The site on small ribosomal subunit protein uS8c poses a mixed chemical problem. Leucine and phenylalanine side chains lie among loops rich in lysine and arginine, so a binder that covers the nonpolar surface must also accommodate positive charges and exposed backbone. Our binder is a nanobody of 117 residues. Every structure and every effect on binding here is computed by a predictive model, and none is measured.

Target sequence: MRDSISNLFTSIRNASLVRCQTVTVPKIKINQKIGKVLLRQGLLNKIENSSEKNCLIFTLKYKKDQPLITQIHPLSRPGCRVYVPSHQIPEFCGKLGIILISTSRGILTDREARKLSIGGELLGFVS

Starting nanobody: QLQLVESGGGLVQAGGSLRLSCTASGSTSNIGWFRQGPGKEREFVASITGSGGYEYYVDSVKGRFTISRDNAKNTLYLQMNSLKSEDTAVYYCAALSVEDDIVRTHWGKGTRVTVSS

Structure prediction before any mutation:
Amino acid sequence: MRDSISNLFTSIRNASLVRCQTVTVPKIKINQKIGKVLLRQGLLNKIENSSEKNCLIFTLKYKKDQPLITQIHPLSRPGCRVYVPSHQIPEFCGKLGIILISTSRGILTDREARKLSIGGELLGFVS
Amino acid sequence: QLQLVESGGGLVQAGGSLRLSCTASGSTSNIGWFRQGPGKEREFVASITGSGGYEYYVDSVKGRFTISRDNAKNTLYLQMNSLKSEDTAVYYCAALSVEDDIVRTHWGKGTRVTVSS
Repeated sequence: MRDSISNLFTSIRNASLVRCQTVTVPKIKINQKIGKVLLRQGLLNKIENSSEKNCLIFTLKYKKDQPLITQIHPLSRPGCRVYVPSHQIPEFCGKLGIILISTSRGILTDREARKLSIGGELLGFVS
Repeated sequence: QLQLVESGGGLVQAGGSLRLSCTASGSTSNIGWFRQGPGKEREFVASITGSGGYEYYVDSVKGRFTISRDNAKNTLYLQMNSLKSEDTAVYYCAALSVEDDIVRTHWGKGTRVTVSS
């Protein structure tokens, strides 16, 4: 799972660096969950399923030939997990970027987890 | 260790303008302005992406404030026009960094803006 998250972030980062319109990633549950968060946060234009290839296709966002996602970085890895209670999530982080958090309610952003007063494992940082 | 230094605050009459600057000791990704008025919690004002392609503003300053950055000088700007007394606050520059898988918020010491009627 953590290797899958790192692979996803690398795929998105590499596609953004070369200005690809889409990035194709394996259709697995963690990629679907993270993709839905990125979509509802407005960081992706859309997500398409390719049943033929068993993959997801994320459409990236650009403005004036500059990618919207400029950093996407894992915050946890096997053997080095980072758990925080809701009150220890960095203040104002959601205005400068988002933190992806694995919680009992699924994968949420730092702002969403704080609103629900739940903590979780830090998965990654997107800005 | 990233350091942020704000400048450009001062006393100005309502309707006037000020330009704030924030100089970073190194390159930053997303960076923004926050403010804390007398007896109030610190609030978001504006932010800009590392590339400069996307700008975000709190509704109360849209159309009056403009955020910009000069990455060659590691400097963030806030042009504040049509100032109102409610804009009186200490203005802070803030940036996030990721170091050794730890997300940290870096704050400047602030610059005071006072808008007189």

Numbering runs sequentially along each chain, without an antibody scheme. Each round alters the parent, the best design so far, and is compared with it.

## Round 1: Position 54

We begin with tryptophan in place of Tyr54, which lies against target Lys63 and Leu68 and hydrogen-bonds to the backbone of Tyr62. The modelled interaction gets stronger, and this design becomes the parent.

Trp54 contacts target Lys61, Tyr62, Lys63 and Leu68 and hydrogen-bonds to the Gln66 backbone. Its larger ring probably covers enough of the loop, including the lysines' hydrocarbon stems, to outweigh hydrogen bonds lost at binder Ser47 and Gly53.

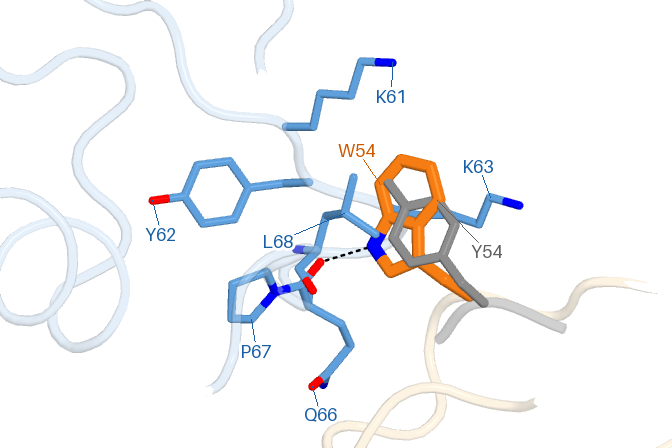
Tryptophan (orange) in place of Tyr54 (gray), with target residues including Lys63 and Leu68 in blue. In every panel, a dashed line is a polar contact in that particular model; only those that persist from model to model count as bonds in the text.

## Round 2: Positions 98 and 101

Next come isoleucine in place of Val98, which touches target Phe125, and tyrosine in place of Asp101, which touches target Leu75 and forms a salt bridge with Arg77. The pair is superior by the score, and both are carried forward.

Ile98 reaches target His73, Leu75 and Phe125, while Tyr101 lies along Pro74 through Arg77. Binder Asp100 takes over the salt bridge, so the design apparently gains packing without sacrificing charge pairing.

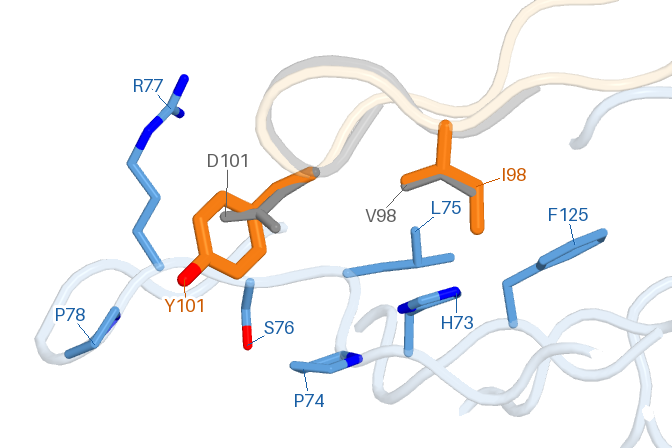
Isoleucine at 98 and tyrosine at 101, with target His73 through Pro78 and Phe125.

## Round 3: Positions 96 and 101

Lysine goes in place of binder Leu96, which contacts the target's own Leu96 and Phe125, and arginine in place of Tyr101, beside target Pro74 through Arg77. The modelled interaction is essentially unchanged, and the parent stays.

Lys96 keeps leucine's partners and hydrogen-bonds to the target's Glu91 backbone. Arg101 brings like charge near target Arg77, and Asp100 loses its salt bridge. Gains and losses may cancel.

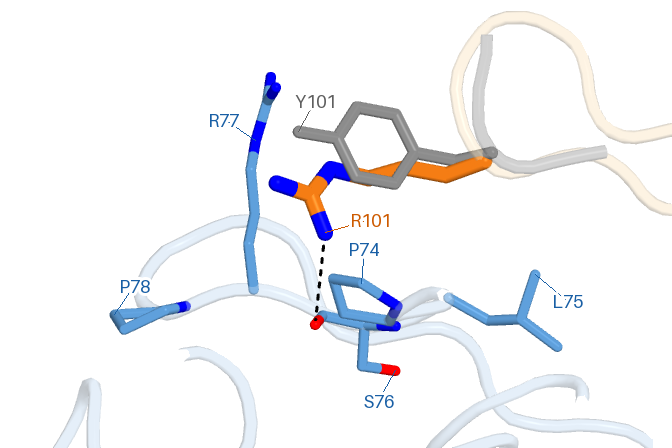
Arginine in place of Tyr101, with target Leu75 and Arg77.

## Round 4: Positions 94 and 103

Methionine goes in place of both Ala94, which grazes target Leu96, and Val103, which contacts target Leu75 and Phe125. The modelled interaction gets much weaker.

Both methionines find additional partners, but the nanobody shifts, and its Asn30 loses packing against target Leu96 and Ser127. The added bulk probably does not fit the parent's arrangement.

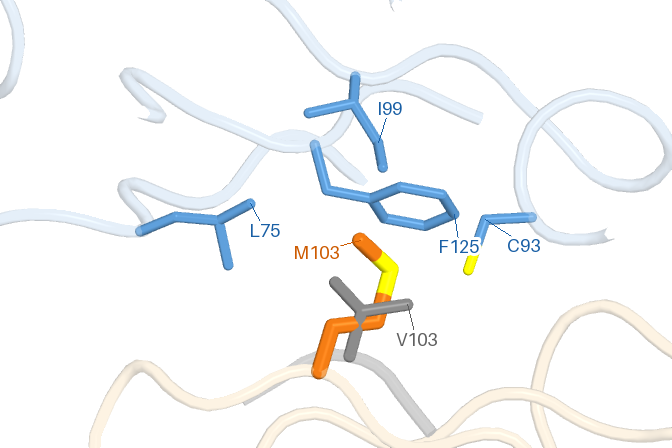
Methionine in place of Val103, with target Leu75, Cys93, Ile99 and Phe125.

## Round 5: Positions 47 and 96

We try threonine in place of Ser47, which hydrogen-bonds to the target's Lys95 backbone, and isoleucine in place of binder Leu96, against target Leu96 and Phe125. By the score, this is level with the parent, which we keep.

Thr47 trades the hydrogen bond for packing, and Ile96 adds target Phe92. These conservative substitutions seem tolerated together.

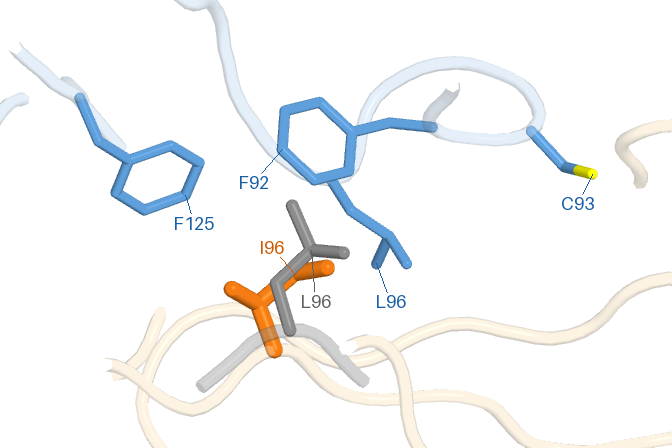
Isoleucine in place of binder Leu96, with target Phe92, Leu96 and Phe125.

## Round 6: Positions 54 and 98

This round has asparagine in place of Trp54, which covers the target's Lys61 to Leu68 loop, and phenylalanine in place of Ile98, which meets target His73, Leu75 and Phe125. The result is inferior by the score.

Asn54 only brushes target Pro67 and Leu68, and Phe98 misses Leu75. Lost packing at either position could be responsible.

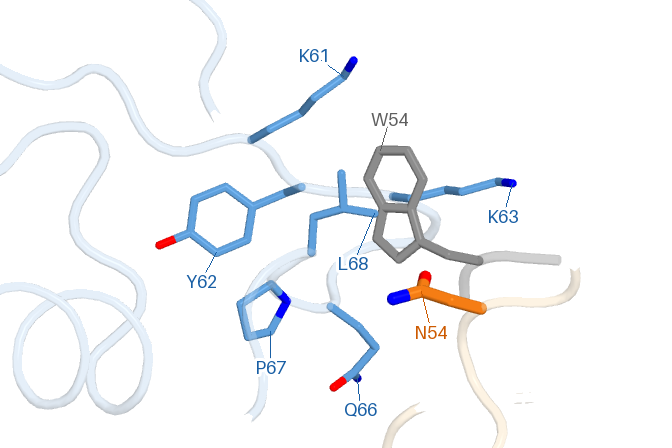
Asparagine in place of Trp54, with target Lys63, Pro67 and Leu68.

## Round 7: Position 54

The single substitution is glutamate in place of Trp54, whose neighbours include target Lys61 and Lys63. The modelled interaction becomes far weaker.

No reliable pose emerges, so there are no new contacts to interpret. Nearby lysines apparently do not make an acid an adequate replacement for the ring.

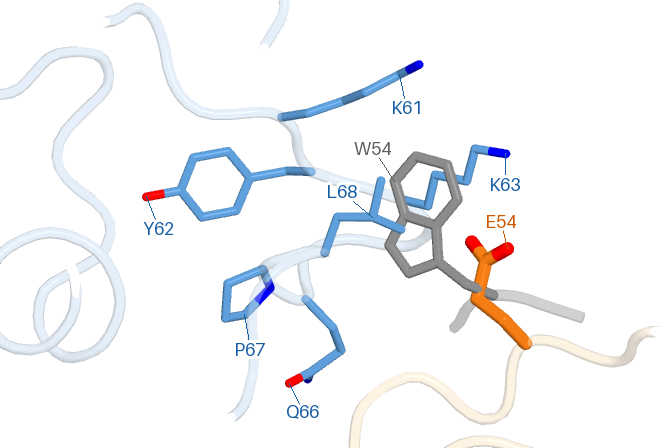
Glutamate in place of Trp54, with target Lys61, Lys63 and Leu68.

## Round 8: Positions 54 and 100

Consider leucine in place of Trp54, on the target's Lys61 to Leu68 loop, with glutamine in place of Asp100, the partner of target Arg77. This design is far inferior by the score.

Leu54 retains only target Leu68, and Gln100 finds no lasting contact. Reduced loop coverage and the missing salt bridge may both contribute.

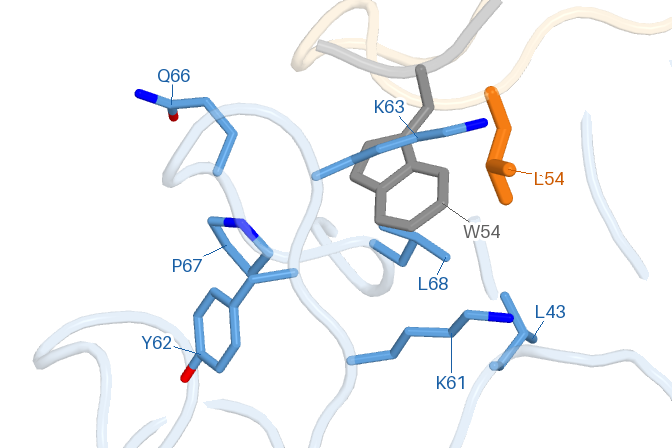
Leucine in place of Trp54, with target Lys63, Gln66 and Leu68.

## Round 9: Positions 100 and 101

Tryptophan goes in place of both Asp100, paired with target Arg77, and Tyr101, along target Pro74 through Arg77. The modelled interaction weakens.

Trp100 has no consistent partner, and Trp101 touches just target Leu75 and Arg77. The larger rings seem to offer nothing that repays the lost salt bridge.

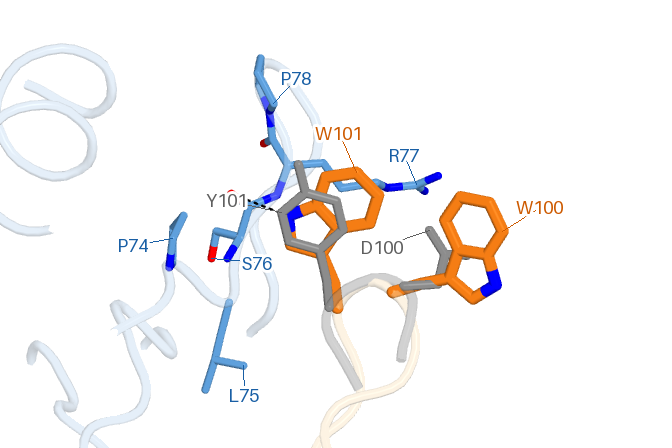
Tryptophans in place of Asp100 and Tyr101, with target Pro74 through Pro78.

## Round 10: Positions 54 and 100

Now we have arginine in place of Trp54, against the target's Lys61 to Leu68 loop, and glycine in place of Asp100, which pairs with target Arg77. A much weaker modelled interaction follows.

The nanobody moves, with Arg54 skimming target Leu68 and Gly100 scarcely reaching Pro74. Removing ring packing and a salt bridge together probably unsettles the pose.

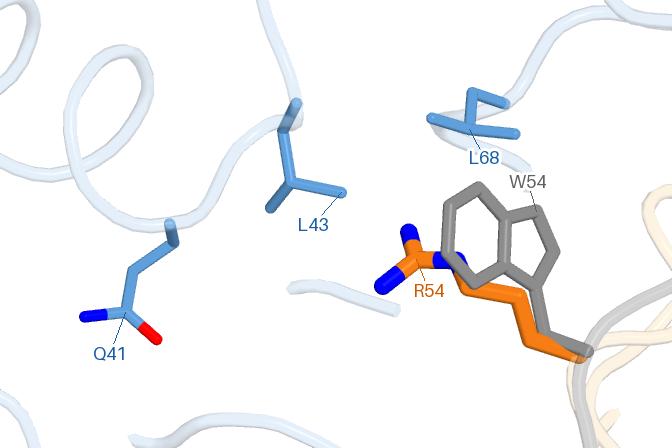
Arginine in place of Trp54, with target Gln41, Leu43 and Leu68, and the parent overlaid on the new pose.

## Round 11: Positions 54 and 95

The substitutions are aspartate in place of Trp54, which spans the loop around target Lys63, and tyrosine in place of Ala95, which grazes target Leu96. By the score, the variant is inferior.

Asp54 forms a salt bridge with target Lys63, while Tyr95 remains marginal to the interface. An exposed charge pair is plausibly worth less than the ring's broad contact.

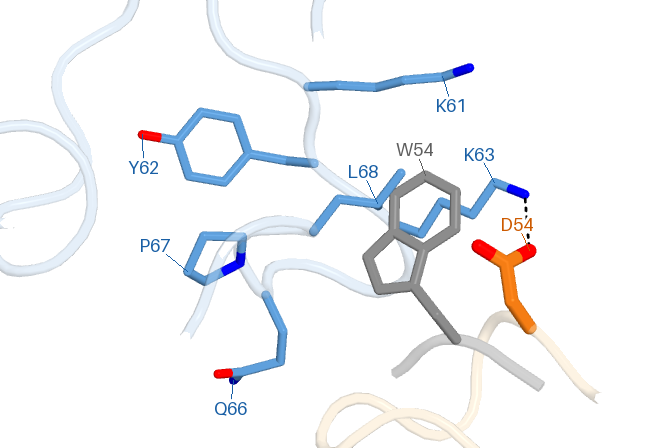
Aspartate in place of Trp54, with target Lys61, Lys63 and Leu68.

## Round 12: Positions 52 and 94

We put asparagine in place of Gly52, which has no stable target contact, and tyrosine in place of Ala94, just within reach of target Leu96. The modelled interaction weakens sharply.

The complex cannot be placed with confidence. Crowding at 94 would agree with round 4, but neither round isolates that position.

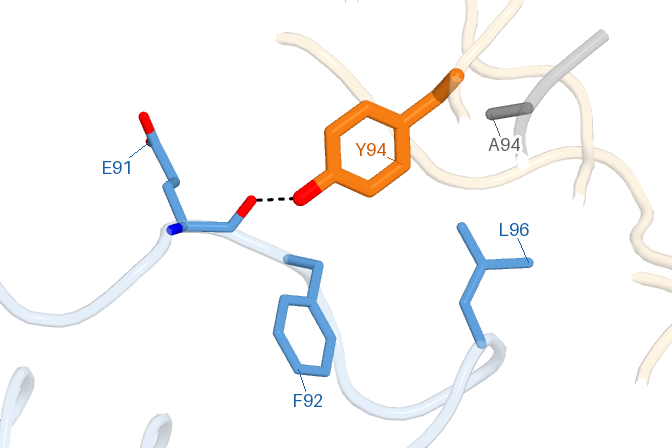
Tyrosine in place of Ala94, with target Glu91, Phe92 and Leu96.

## Round 13: Position 30

Here tyrosine stands in place of Asn30, which contacts target Leu96 and Ser127 and hydrogen-bonds to that leucine's backbone. The design is greatly inferior by the score.

Its pose is too uncertain to read. A compact amide probably meets the backbone in a space that cannot take a phenol ring.

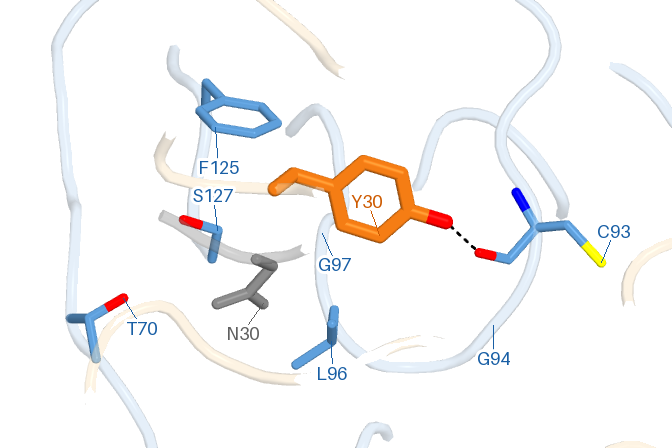
Tyrosine in place of Asn30, with target Leu96, Phe125 and Ser127.

## Round 14: Positions 96 and 101

This variant carries tyrosine in place of binder Leu96, against target Leu96 and Phe125, and glutamine in place of Tyr101, along target Pro74 through Arg77. The modelled interaction gets weaker.

Tyr96 hydrogen-bonds to target Gln71 and Ser127, and Gln101 to target Arg77 and the Leu75 and Cys80 backbones, but Asp100 loses its salt bridge. The new bonds may gain little, since polar groups must give up water to form them.

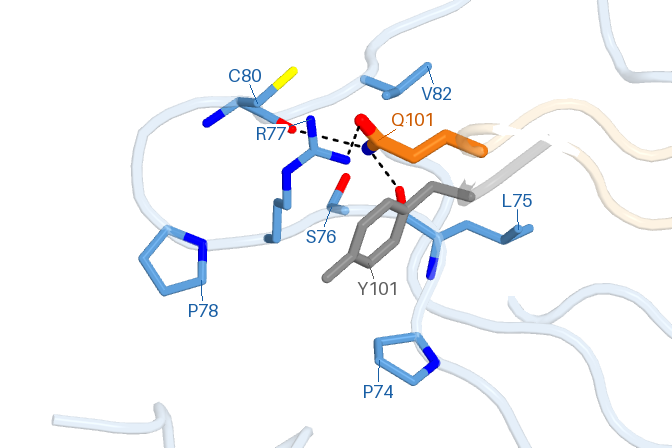
Glutamine in place of Tyr101, with target Leu75, Arg77 and Cys80.

## Round 15: Positions 29 and 54

Glutamine goes in place of Ser29, which hydrogen-bonds to target Thr70 and touches Gln71, and leucine in place of Trp54, on the target's Lys61 to Leu68 loop. The combination proves inferior by the score.

Gln29 loses the hydrogen bond, and Leu54 meets only target Gln66. As in round 8, leucine seems too small to span the loop.

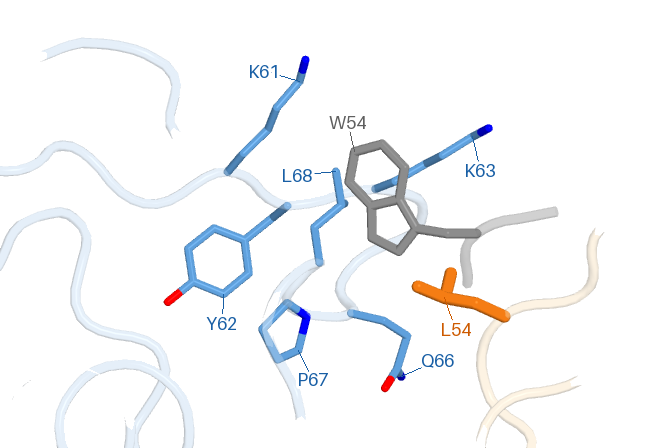
Leucine in place of Trp54, with target Lys63, Gln66 and Leu68.

## Round 16: Positions 53 and 96

We try valine in place of Gly53, which brushes target Lys63 and Gln66, and methionine in place of binder Leu96, against target Leu96 and Phe125. The modelled interaction strengthens, and both substitutions enter the parent.

Val53 rests against target Lys63, Lys64 and Gln66, while flexible Met96 adds target Phe92. Fuller packing is the likely reason, though neither substitution is tested alone.

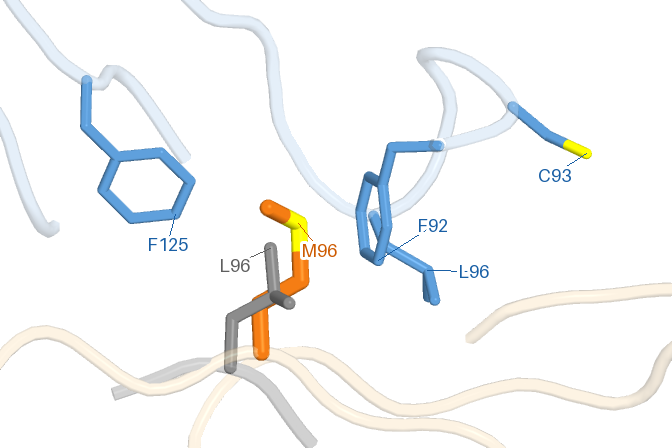
Methionine in place of binder Leu96, with target Phe92, Leu96 and Phe125.

## Round 17: Positions 49 and 56

Next are phenylalanine in place of Thr49, which grazes target Leu68, and glutamine in place of Tyr56, which lies against target Leu68 and Lys95. By the score, this is far inferior.

Phe49 finds no regular partner, Gln56 hardly reaches target Lys95, and Trp54 loses its hydrogen bond to target Gln66. Tyr56 may help by bridging two target loops, although Phe49 could also be disruptive.

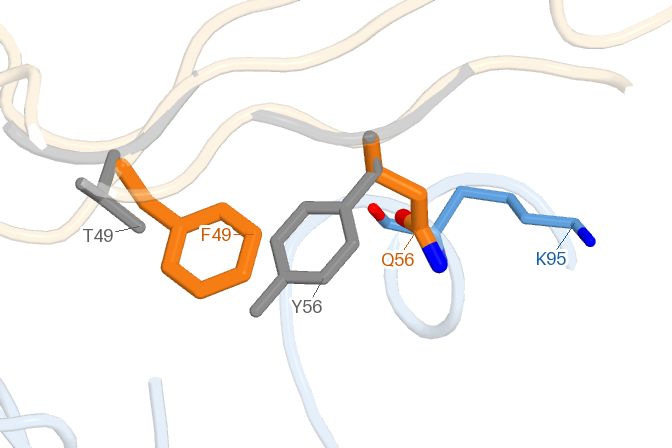
Phenylalanine at 49 and glutamine at 56, with target Lys95 and the parent overlaid on the new pose.

## Round 18: Position 101

Glutamate goes in place of Tyr101, which runs along target Pro74 through Arg77. The modelled interaction gets weaker.

Glu101 pairs with target Arg77, but Asp100 no longer does, and binder Ile98 loses target Leu75. The design apparently gives up packing merely to relocate a salt bridge.

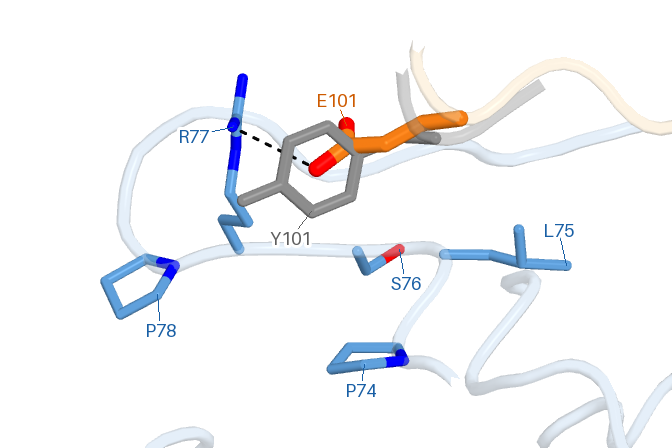
Glutamate in place of Tyr101, with target Pro74 through Pro78.

## What the target asks of a binder

The best design comes from round 16 and is far superior to the start by the score, with a confidently predicted interface. It carries the substitutions that give Val53, Trp54, Met96, Ile98 and Tyr101.

Final nanobody: QLQLVESGGGLVQAGGSLRLSCTASGSTSNIGWFRQGPGKEREFVASITGSGVWEYYVDSVKGRFTISRDNAKNTLYLQMNSLKSEDTAVYYCAAMSIEDYIVRTHWGKGTRVTVSS

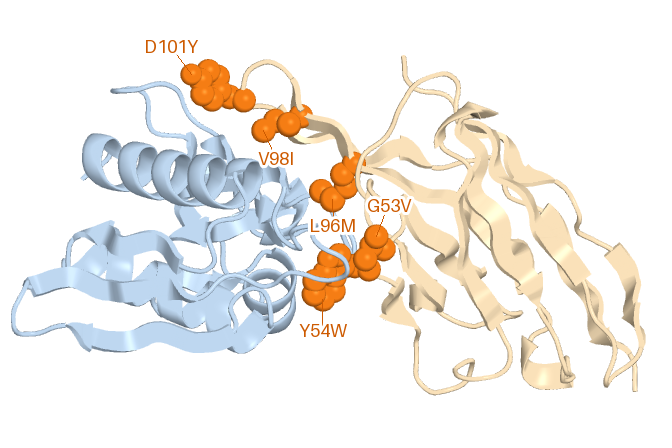
The final complex, with the target pale blue, the nanobody pale orange and the changed side chains as orange spheres.

The predictions favor broad packing over the target's basic loops. The clearest cases are tryptophan at binder position 54, across target Lys61 to Leu68, and tyrosine at 101, along target Pro74 through Arg77, with binder Asp100 supplying the countercharge. Val53 and Tyr56 extend this coverage, though their evidence comes from paired substitutions.

Against the target's nonpolar Leu75, Phe92, Leu96 and Phe125, the favored design uses aliphatic side chains: methionine at 96, isoleucine at 98 and valine at 103. It also keeps the small, polar Asn30 bonded to target backbone.

The predictions argue against replacing the rings at 54 or 101 with acids simply because the target is basic, and against bulk at 30 and probably at 94. They also caution that extra contacts or hydrogen bonds need not help when the pose shifts or an existing salt bridge is lost.